The surface this nanobody covered on the KTSC domain-containing protein from Hyphomicrobiales was a helical patch of aromatic and aliphatic side chains, with an aspartate at one side and loops at the edges. All structures and binding effects described here were predicted by computation, not measured in a lab.

Target sequence: MAAKSLVESRRAEGKCEEVLIHVRFSPNGLVNTIDKCPEKLSAQDWFYHLCYAAPRHYQVFAGGRGVFRMQRSYFEAILSQNPS

Starting nanobody: QVQLQESGGGLVQAGGSLRLSCAASGNVVSIISMGWYRQAPGKERELVASILPFTRTNYADSVKGRFTISRDNAKNTVYLQMNSLKPEDTAVYYCAAANLARYLSSSPGDNSFNYWGQGTQVTVSS

This is the structural model for those sequences.
Amino acid sequence: MAAKSLVESRRAEGKCEEVLIHVRFSPNGLVNTIDKCPEKLSAQDWFYHLCYAAPRHYQVFAGGRGVFRMQRSYFEAILSQNPS
Amino acid sequence: QVQLQESGGGLVQAGGSLRLSCAASGNVVSIISMGWYRQAPGKERELVASILPFTRTNYADSVKGRFTISRDNAKNTVYLQMNSLKPEDTAVYYCAAANLARYLSSSPGDNSFNYWGQGTQVTVSS
Repeated sequence: MAAKSLVESRRAEGKCEEVLIHVRFSPNGLVNTIDKCPEKLSAQDWFYHLCYAAPRHYQVFAGGRGVFRMQRSYFEAILSQNPS
Repeated sequence: QVQLQESGGGLVQAGGSLRLSCAASGNVVSIISMGWYRQAPGKERELVASILPFTRTNYADSVKGRFTISRDNAKNTVYLQMNSLKPEDTAVYYCAAANLARYLSSSPGDNSFNYWGQGTQVTVSS
């Protein structure tokens, strides 16, 4: 069945699913929180790097919020997790 | 894989200026930090300057106030502006880069790089 096959394809592609990185800003305009921030980077540095590495993947929302939305393979390339 | 290509070296008189460039290609979206090292004949290679994501720079004491590192992310290129050059600045200058995985695995205060350029000669005459 097409719908069932699509759902199974998405789950079988779990490693290829979309990655969402949510960002919230403080009233002063600096990053308050950001998803998946590596331990050694500040939230602000992580945000700046994602703006560099994934500029076309960023969406702005009201209320000082945004999201980076990308394919997992792209995110893994940013993390240097894919052998090249 | 990341490839680094330096340019801009040459011969200059003491007190002069040079600007080195290092263009990165390959998986550039993974590069988190870049830097410049130099090696004079008979000496160990030393860090000259490094640049972390977008705001933080680090300089060897011997070049502070004379050298400036900067990064043009649109061109995936890092620059080293070298002013007030001295004969002791004579060396082969190497561009270096770290991907995110290498940066995250390094100890605090360590400048650990996993990609290196071929080097460009800078010669400062008296």

Numbering runs sequentially along each chain, not by an antibody scheme. At the start, Val29 in the binder's CDR1 lay against target Ala53, Ala77 and Ile78. Arg56 in CDR2 formed a salt bridge with target Asp45, and Leu100 in CDR3 rested on target Trp46 and Leu79. This design served as the initial running best.

The first candidate, L100N/A101Q in CDR3, decreased predicted affinity sharply. Besides its hydrophobic contacts, Leu100 had made a backbone hydrogen bond to target Ser80, while Ala101 had only grazed the surface. No reliable pose emerged afterward. A polar asparagine probably suited the target's tryptophan and leucine poorly, though the glutamine may also have contributed.

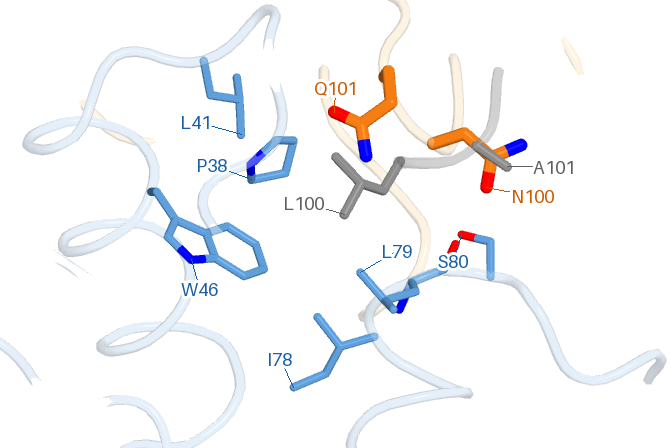
L100N/A101Q laid onto the earlier pose near target Trp46, Leu79 and Ser80, with old side chains in gray, new ones in orange and target residues in blue. These views use one predicted model apiece and draw its polar contacts as dashes; only those that persist from model to model count as bonds in the text.

N99Y/S105K, also in CDR3, brought another large decrease in predicted affinity. Asn99 had rested against target Ser80, and Ser105 had brushed target Lys40. The candidate could not be placed with confidence. Crowding by the tyrosine and repulsion between the two lysines were both plausible causes.

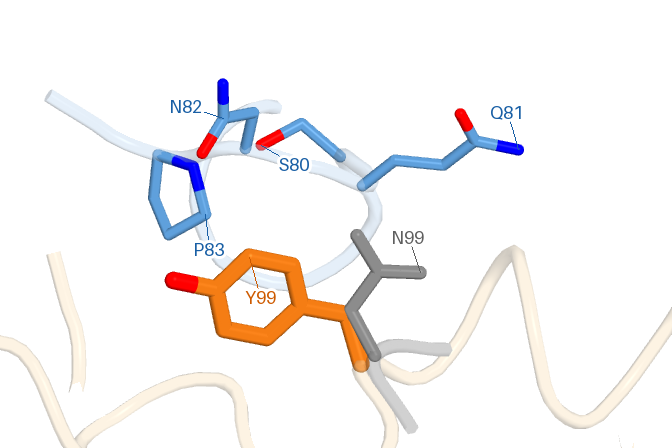
N99Y beside target Ser80, Gln81, Asn82 and Pro83.

With V29I/F54V, predicted affinity increased, making this the running best. In CDR1, Ile29 kept the backbone hydrogen bond to target His49 and the contacts with target Ala53 and Ile78, and reached Tyr74 in place of Ala77. In CDR2, the smaller Val54 held target Tyr48 but let go of Tyr52, while binder Ile32 picked up target Leu41. Isoleucine's extra carbon may have filled the hydrophobic patch better, but the pair could not show which substitution mattered.

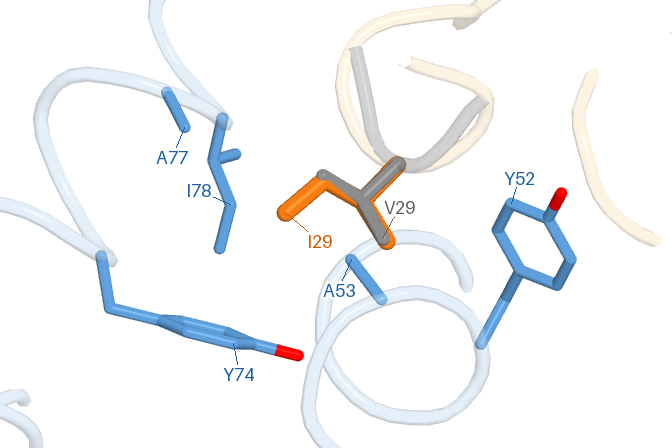
V29I among target Ala53, Tyr74, Ala77 and Ile78.

Adding P53A/N99S/Y103L increased predicted affinity again, and all three were carried forward. Binder position 53 in CDR2 shifted from target His49 to Asp45. In CDR3, Ser99 only skimmed target Ser80, and Leu103 traded the tyrosine's contact with target Leu41 for a backbone hydrogen bond to Lys40. Binder Leu52 now met target Leu41, Ile29 regained target Ala77, and Val54 moved from target Tyr48 to Tyr52, although binder Val28 and Leu100 lost backbone hydrogen bonds. Removing the rigid proline may have let the loops settle differently.

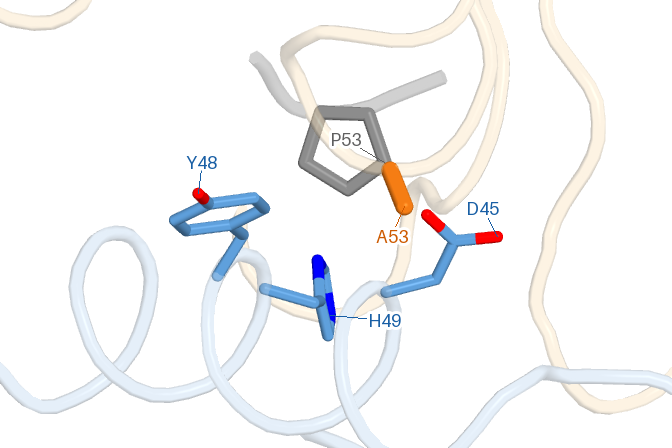
P53A next to target Asp45, Tyr48 and His49.

Predicted affinity decreased steeply for R56F/L100N/L104P. Arg56 had paired with target Asp45, Leu100 had covered target Pro38, Trp46 and Leu79, and Leu104 had lain along target Pro38 and Lys40. No dependable pose remained, perhaps because a charge pair in CDR2 and two hydrophobic contacts in CDR3 were disturbed at once.

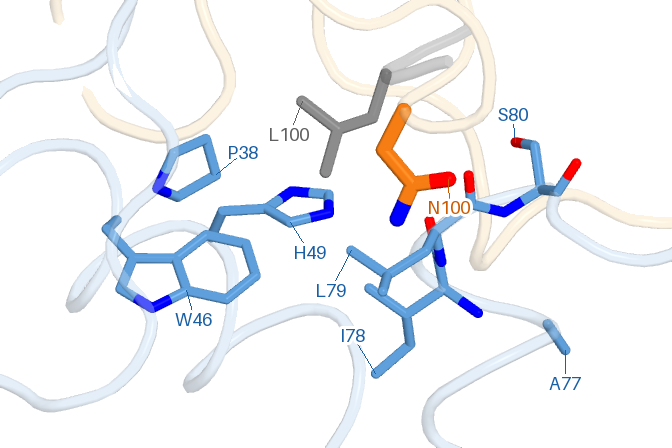
L100N laid onto the earlier pose near target Pro38, Trp46 and Leu79.

The candidate I29L/R56Q/L104Q also showed a large decrease in predicted affinity. The nanobody adopted a different pose: Leu29 left the helical patch for target Gly29, Gln56 hydrogen-bonded to target His49 instead of pairing with Asp45, and Gln104 moved to target Pro55 and Arg56. These new contacts apparently did not replace the old ones, and the shift made it impossible to judge leucine's fit in the original patch.

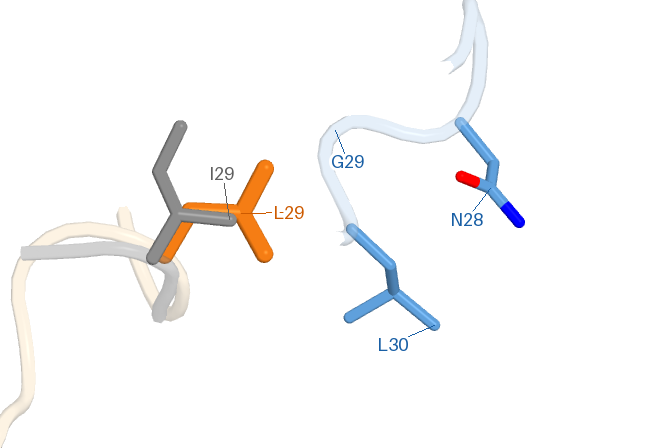
I29L near target Asn28, Gly29 and Leu30, with the old binder laid onto the new pose.

S30E/S106E decreased predicted affinity. Glu30 in CDR1 stayed against target Ser80 and added a backbone hydrogen bond to it, as did binder Leu100 and Ala101, while Glu106 in CDR3 kept its backbone bond to target Lys40. However, binder Asn27 lost its hydrogen bond to the backbone of target Ala77, and Ile29 lost its hold on target His49 and Ile78. The gains at Ser80 seemed to come at the cost of CDR1's seating.

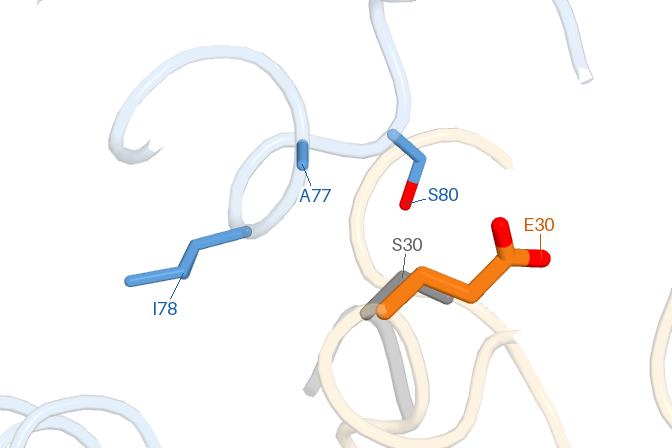
S30E alongside target Ala77, Ile78 and Ser80.

For R56Y/A101V/L104N, the decrease in predicted affinity was large. The original residues had engaged target Asp45, Ser80 and the Pro38/Lys40 loop, respectively, and the candidate had no trustworthy pose. Tyrosine cannot supply arginine's positive charge, and asparagine offers less nonpolar surface than leucine, so either could have been responsible, as could the bulkier valine.

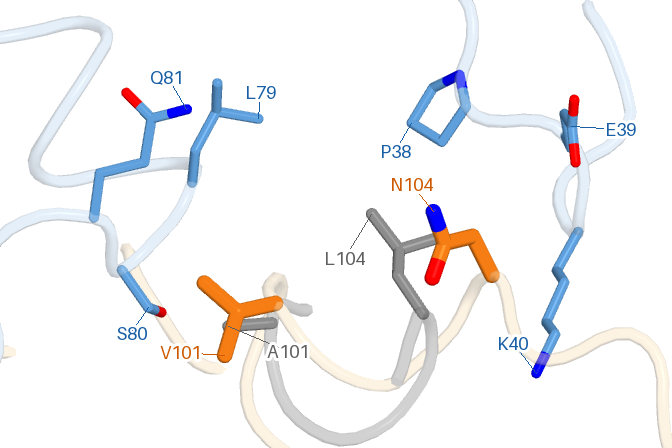
L104N and A101V laid onto the earlier pose near target Pro38, Lys40, Leu79 and Ser80.

In CDR2, T55M/R56P decreased predicted affinity sharply. Thr55 had sat against target Tyr48, which Met55 only grazed, and Pro56 made no lasting contact in place of the salt bridge. Binder Val54 and framework Arg71 both lost target Tyr52, and Asn27 lost its bond to target Ala77. Proline may have distorted the loop as well as removing its charge.

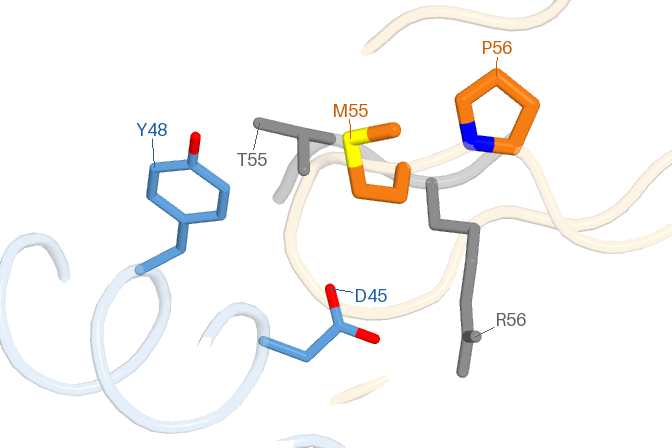
T55M/R56P facing target Asp45 and Tyr48.

Restoring two starting residues with I29V/L103Y left predicted affinity about the same, and the running best stood. Val29 gave up target Tyr74, while Tyr103 kept the backbone bond to target Lys40 and added packing against Lys40 and Leu41. Binder Leu104 gained a backbone bond to that lysine, and Leu100 lost target Pro38. A loss and a gain may have cancelled, or both may have been minor.

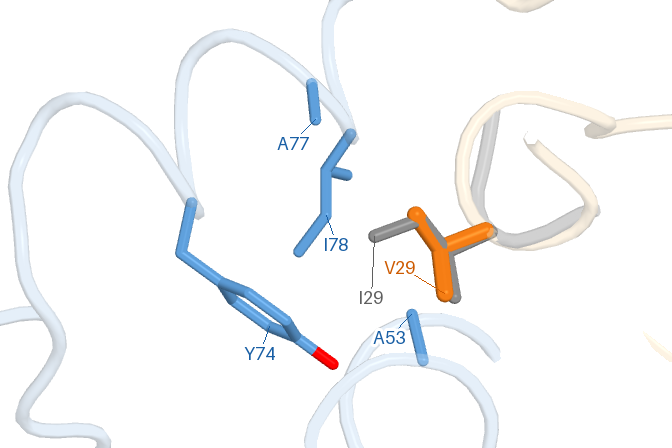
I29V among target Ala53, Tyr74, Ala77 and Ile78.

A steep decrease in predicted affinity followed I29T/I32E in CDR1. Ile29 had occupied the patch around target Tyr74 and Ile78, and Ile32 had touched target Leu41 and His49. No convincing pose was found. Burying a hydroxyl or a carboxylate means stripping away its water, a cost this largely nonpolar surface probably could not repay.

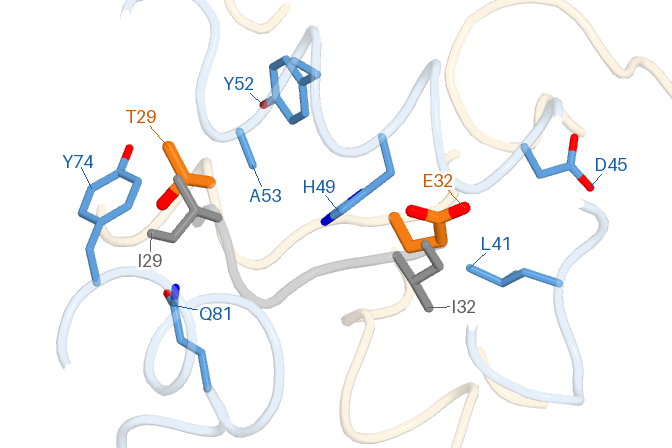
I29T/I32E with target Leu41, Asp45, His49, Ala53 and Tyr74.

V28S/T55D decreased predicted affinity greatly too. Position 28 in CDR1 only brushed target Tyr52 before and after. In CDR2, however, threonine's contact with target Tyr48 gave way to an aspartate close to target Asp45, and binder Val54 slid from target Tyr52 to Tyr48. Repulsion between the two negative charges was the likeliest explanation.

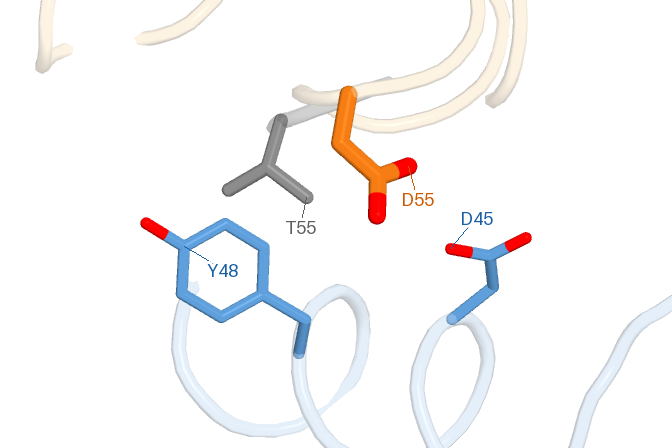
T55D next to target Asp45 and Tyr48.

With S99Y/L103I in CDR3, predicted affinity decreased by a wide margin. Despite its size, Tyr99 merely skimmed target Ser80 and Asn82. Ile103 lost the backbone bond to target Lys40, although Leu104 gained one, and in CDR1, Asn27 and Ile29 lost their hydrogen bonds to target Ala77 and His49. Both candidates with Tyr99 so far had fared badly, suggesting a poor fit for the ring, though each carried another substitution.

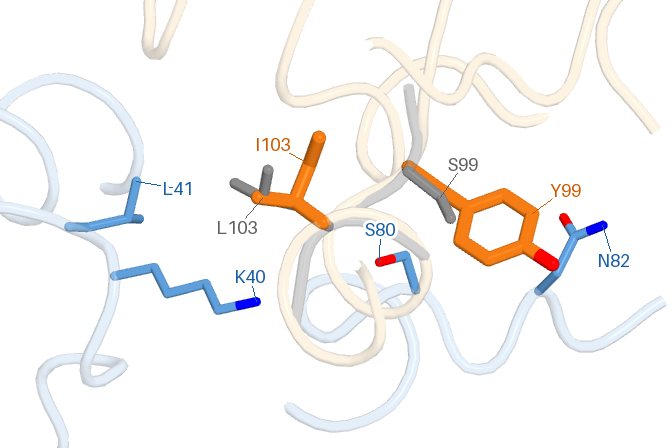
S99Y/L103I with target Lys40, Leu41, Ser80 and Asn82.

S30A/I32V/R56Y produced a large decrease in predicted affinity. Ser30 had contacted target Ser80, Ile32 target Leu41 and His49, and Arg56 target Asp45. The new pose was too uncertain to read. Losing the salt bridge was again a suspect, possibly compounded by trimming two CDR1 side chains.

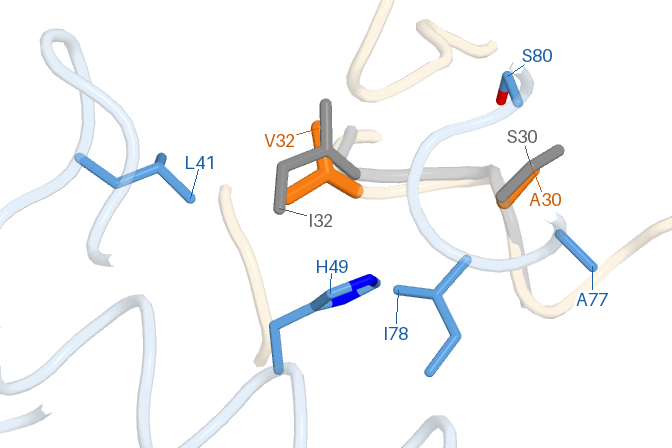
S30A and I32V near target Leu41, His49 and Ser80.

Predicted affinity was essentially unchanged by I31V/L103V, which was not kept. Position 31 in CDR1 hardly reached target His49 with either side chain. Val103 preserved the backbone bond to target Lys40, though binder Leu52 lost target Leu41. Shortening these side chains probably cost little because neither had been packing closely on the target.

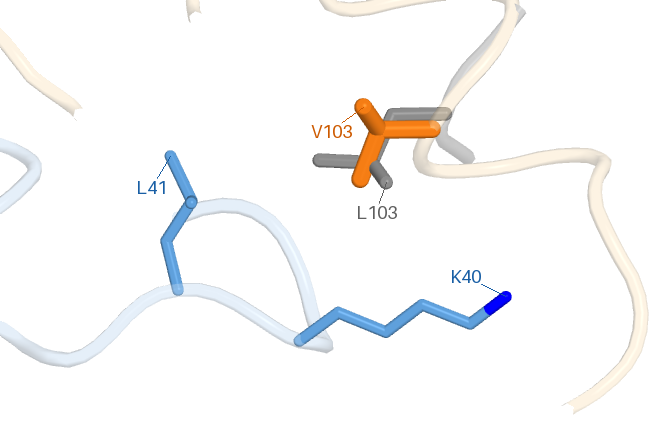
L103V beside target Lys40 and Leu41.

I31L/L103Y increased predicted affinity and became the running best. Leu31 still only grazed target His49. Tyr103 kept its backbone bond and laid its ring against target Lys40 and Leu41, and binder Leu104 gained a backbone bond to that lysine. Binder Arg71 lost target Tyr52, and Leu100 lost target Pro38. The broader aromatic surface was a plausible benefit, but the same tyrosine had brought no net gain alongside I29V, so Leu31 may have shared the credit.

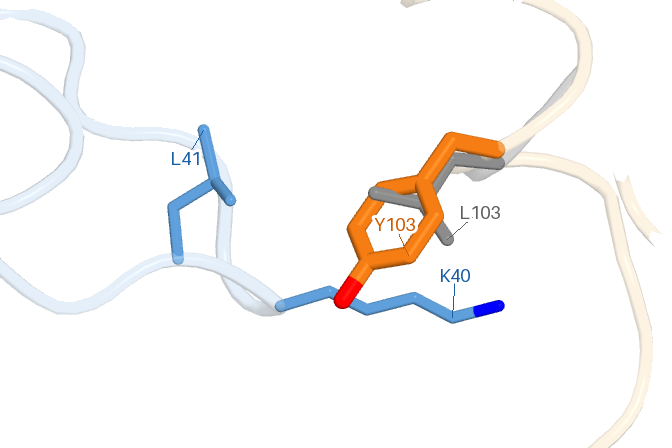
L103Y beside target Lys40 and Leu41.

The candidate N27T/A53H/T55Y decreased predicted affinity sharply. In CDR2, His53 and Tyr55 both hydrogen-bonded to target Asp45 (the histidine to its backbone) and touched Tyr48. Binder Val28 and Ser30 gained hydrogen bonds too. Yet Thr27 lost the bond to target Ala77, and binder Val54, Ala101 and Leu104 lost packing on target Tyr52, Ser80 and Lys40, respectively. The two larger rings may have made their local contacts at the expense of the wider fit.

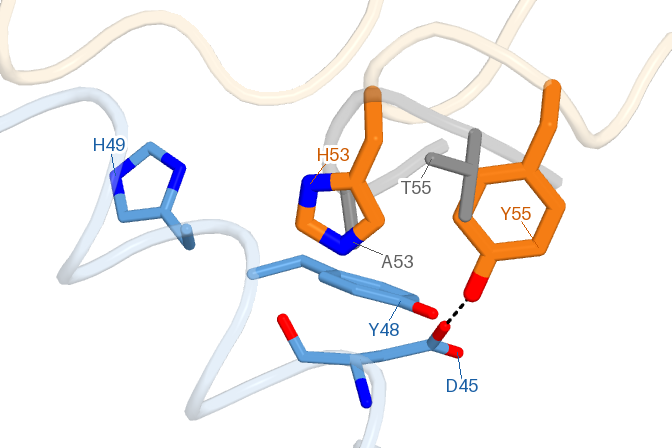
A53H and T55Y facing target Asp45, Tyr48 and His49.

Predicted affinity decreased with R56S/A101T. Ser56 still reached target Asp45, but through a hydrogen bond instead of a salt bridge. Thr101 exchanged alanine's contact with target Ser80 for a hydrogen bond to the backbone of target Leu79. A neutral hydroxyl was probably a weaker partner for the aspartate, although the threonine's effect could not be separated.

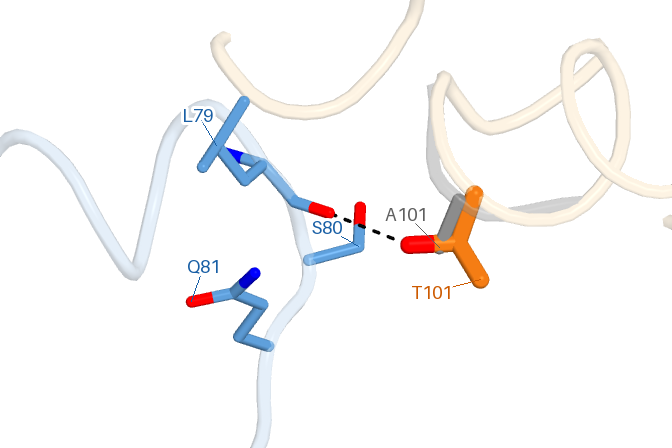
A101T near target Leu79, Ser80 and Gln81.

The best design overall was the one reached with I31L/L103Y, and its predicted affinity was far above that of the start. It carried V29I/I31L/P53A/F54V/N99S, with position 103 back at its original tyrosine.

Final nanobody: QVQLQESGGGLVQAGGSLRLSCAASGNVISLISMGWYRQAPGKERELVASILAVTRTNYADSVKGRFTISRDNAKNTVYLQMNSLKPEDTAVYYCAAASLARYLSSSPGDNSFNYWGQGTQVTVSS

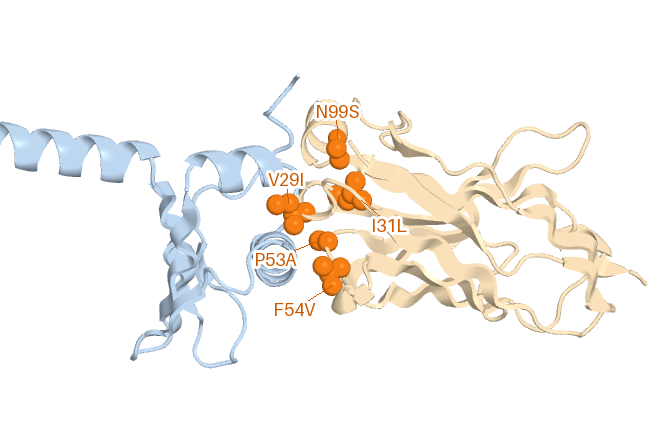
The whole final complex, with the target in pale blue, the binder in pale orange and side chains that differ from the start as orange spheres.

Taken together, the predictions favored hydrophobic contacts from CDR1 and CDR3, supported by a positive charge in CDR2. In CDR1, that meant isoleucine or valine at 29 for the patch around target Ala53 and Ile78, Ile32 against target Leu41 and His49, and Asn27 bonded to the backbone of target Ala77. In CDR3, they favored Leu100 on target Trp46 and Leu79, and Leu104 on target Pro38 and Lys40, with backbone hydrogen bonds to that lysine. Binder position 103 accepted tyrosine, leucine or valine, with tyrosine giving the broadest contact.

In CDR2, the predictions favored compact side chains at 53 to 55 and Arg56 opposite target Asp45. Every candidate that replaced this arginine lost predicted affinity, though always with other substitutions present. With the same caveat, the things to avoid in the binder were an acidic residue near target Asp45, polar residues at 29, 32, 100 or 104, proline at 56 or 104, and a bulky ring at 99.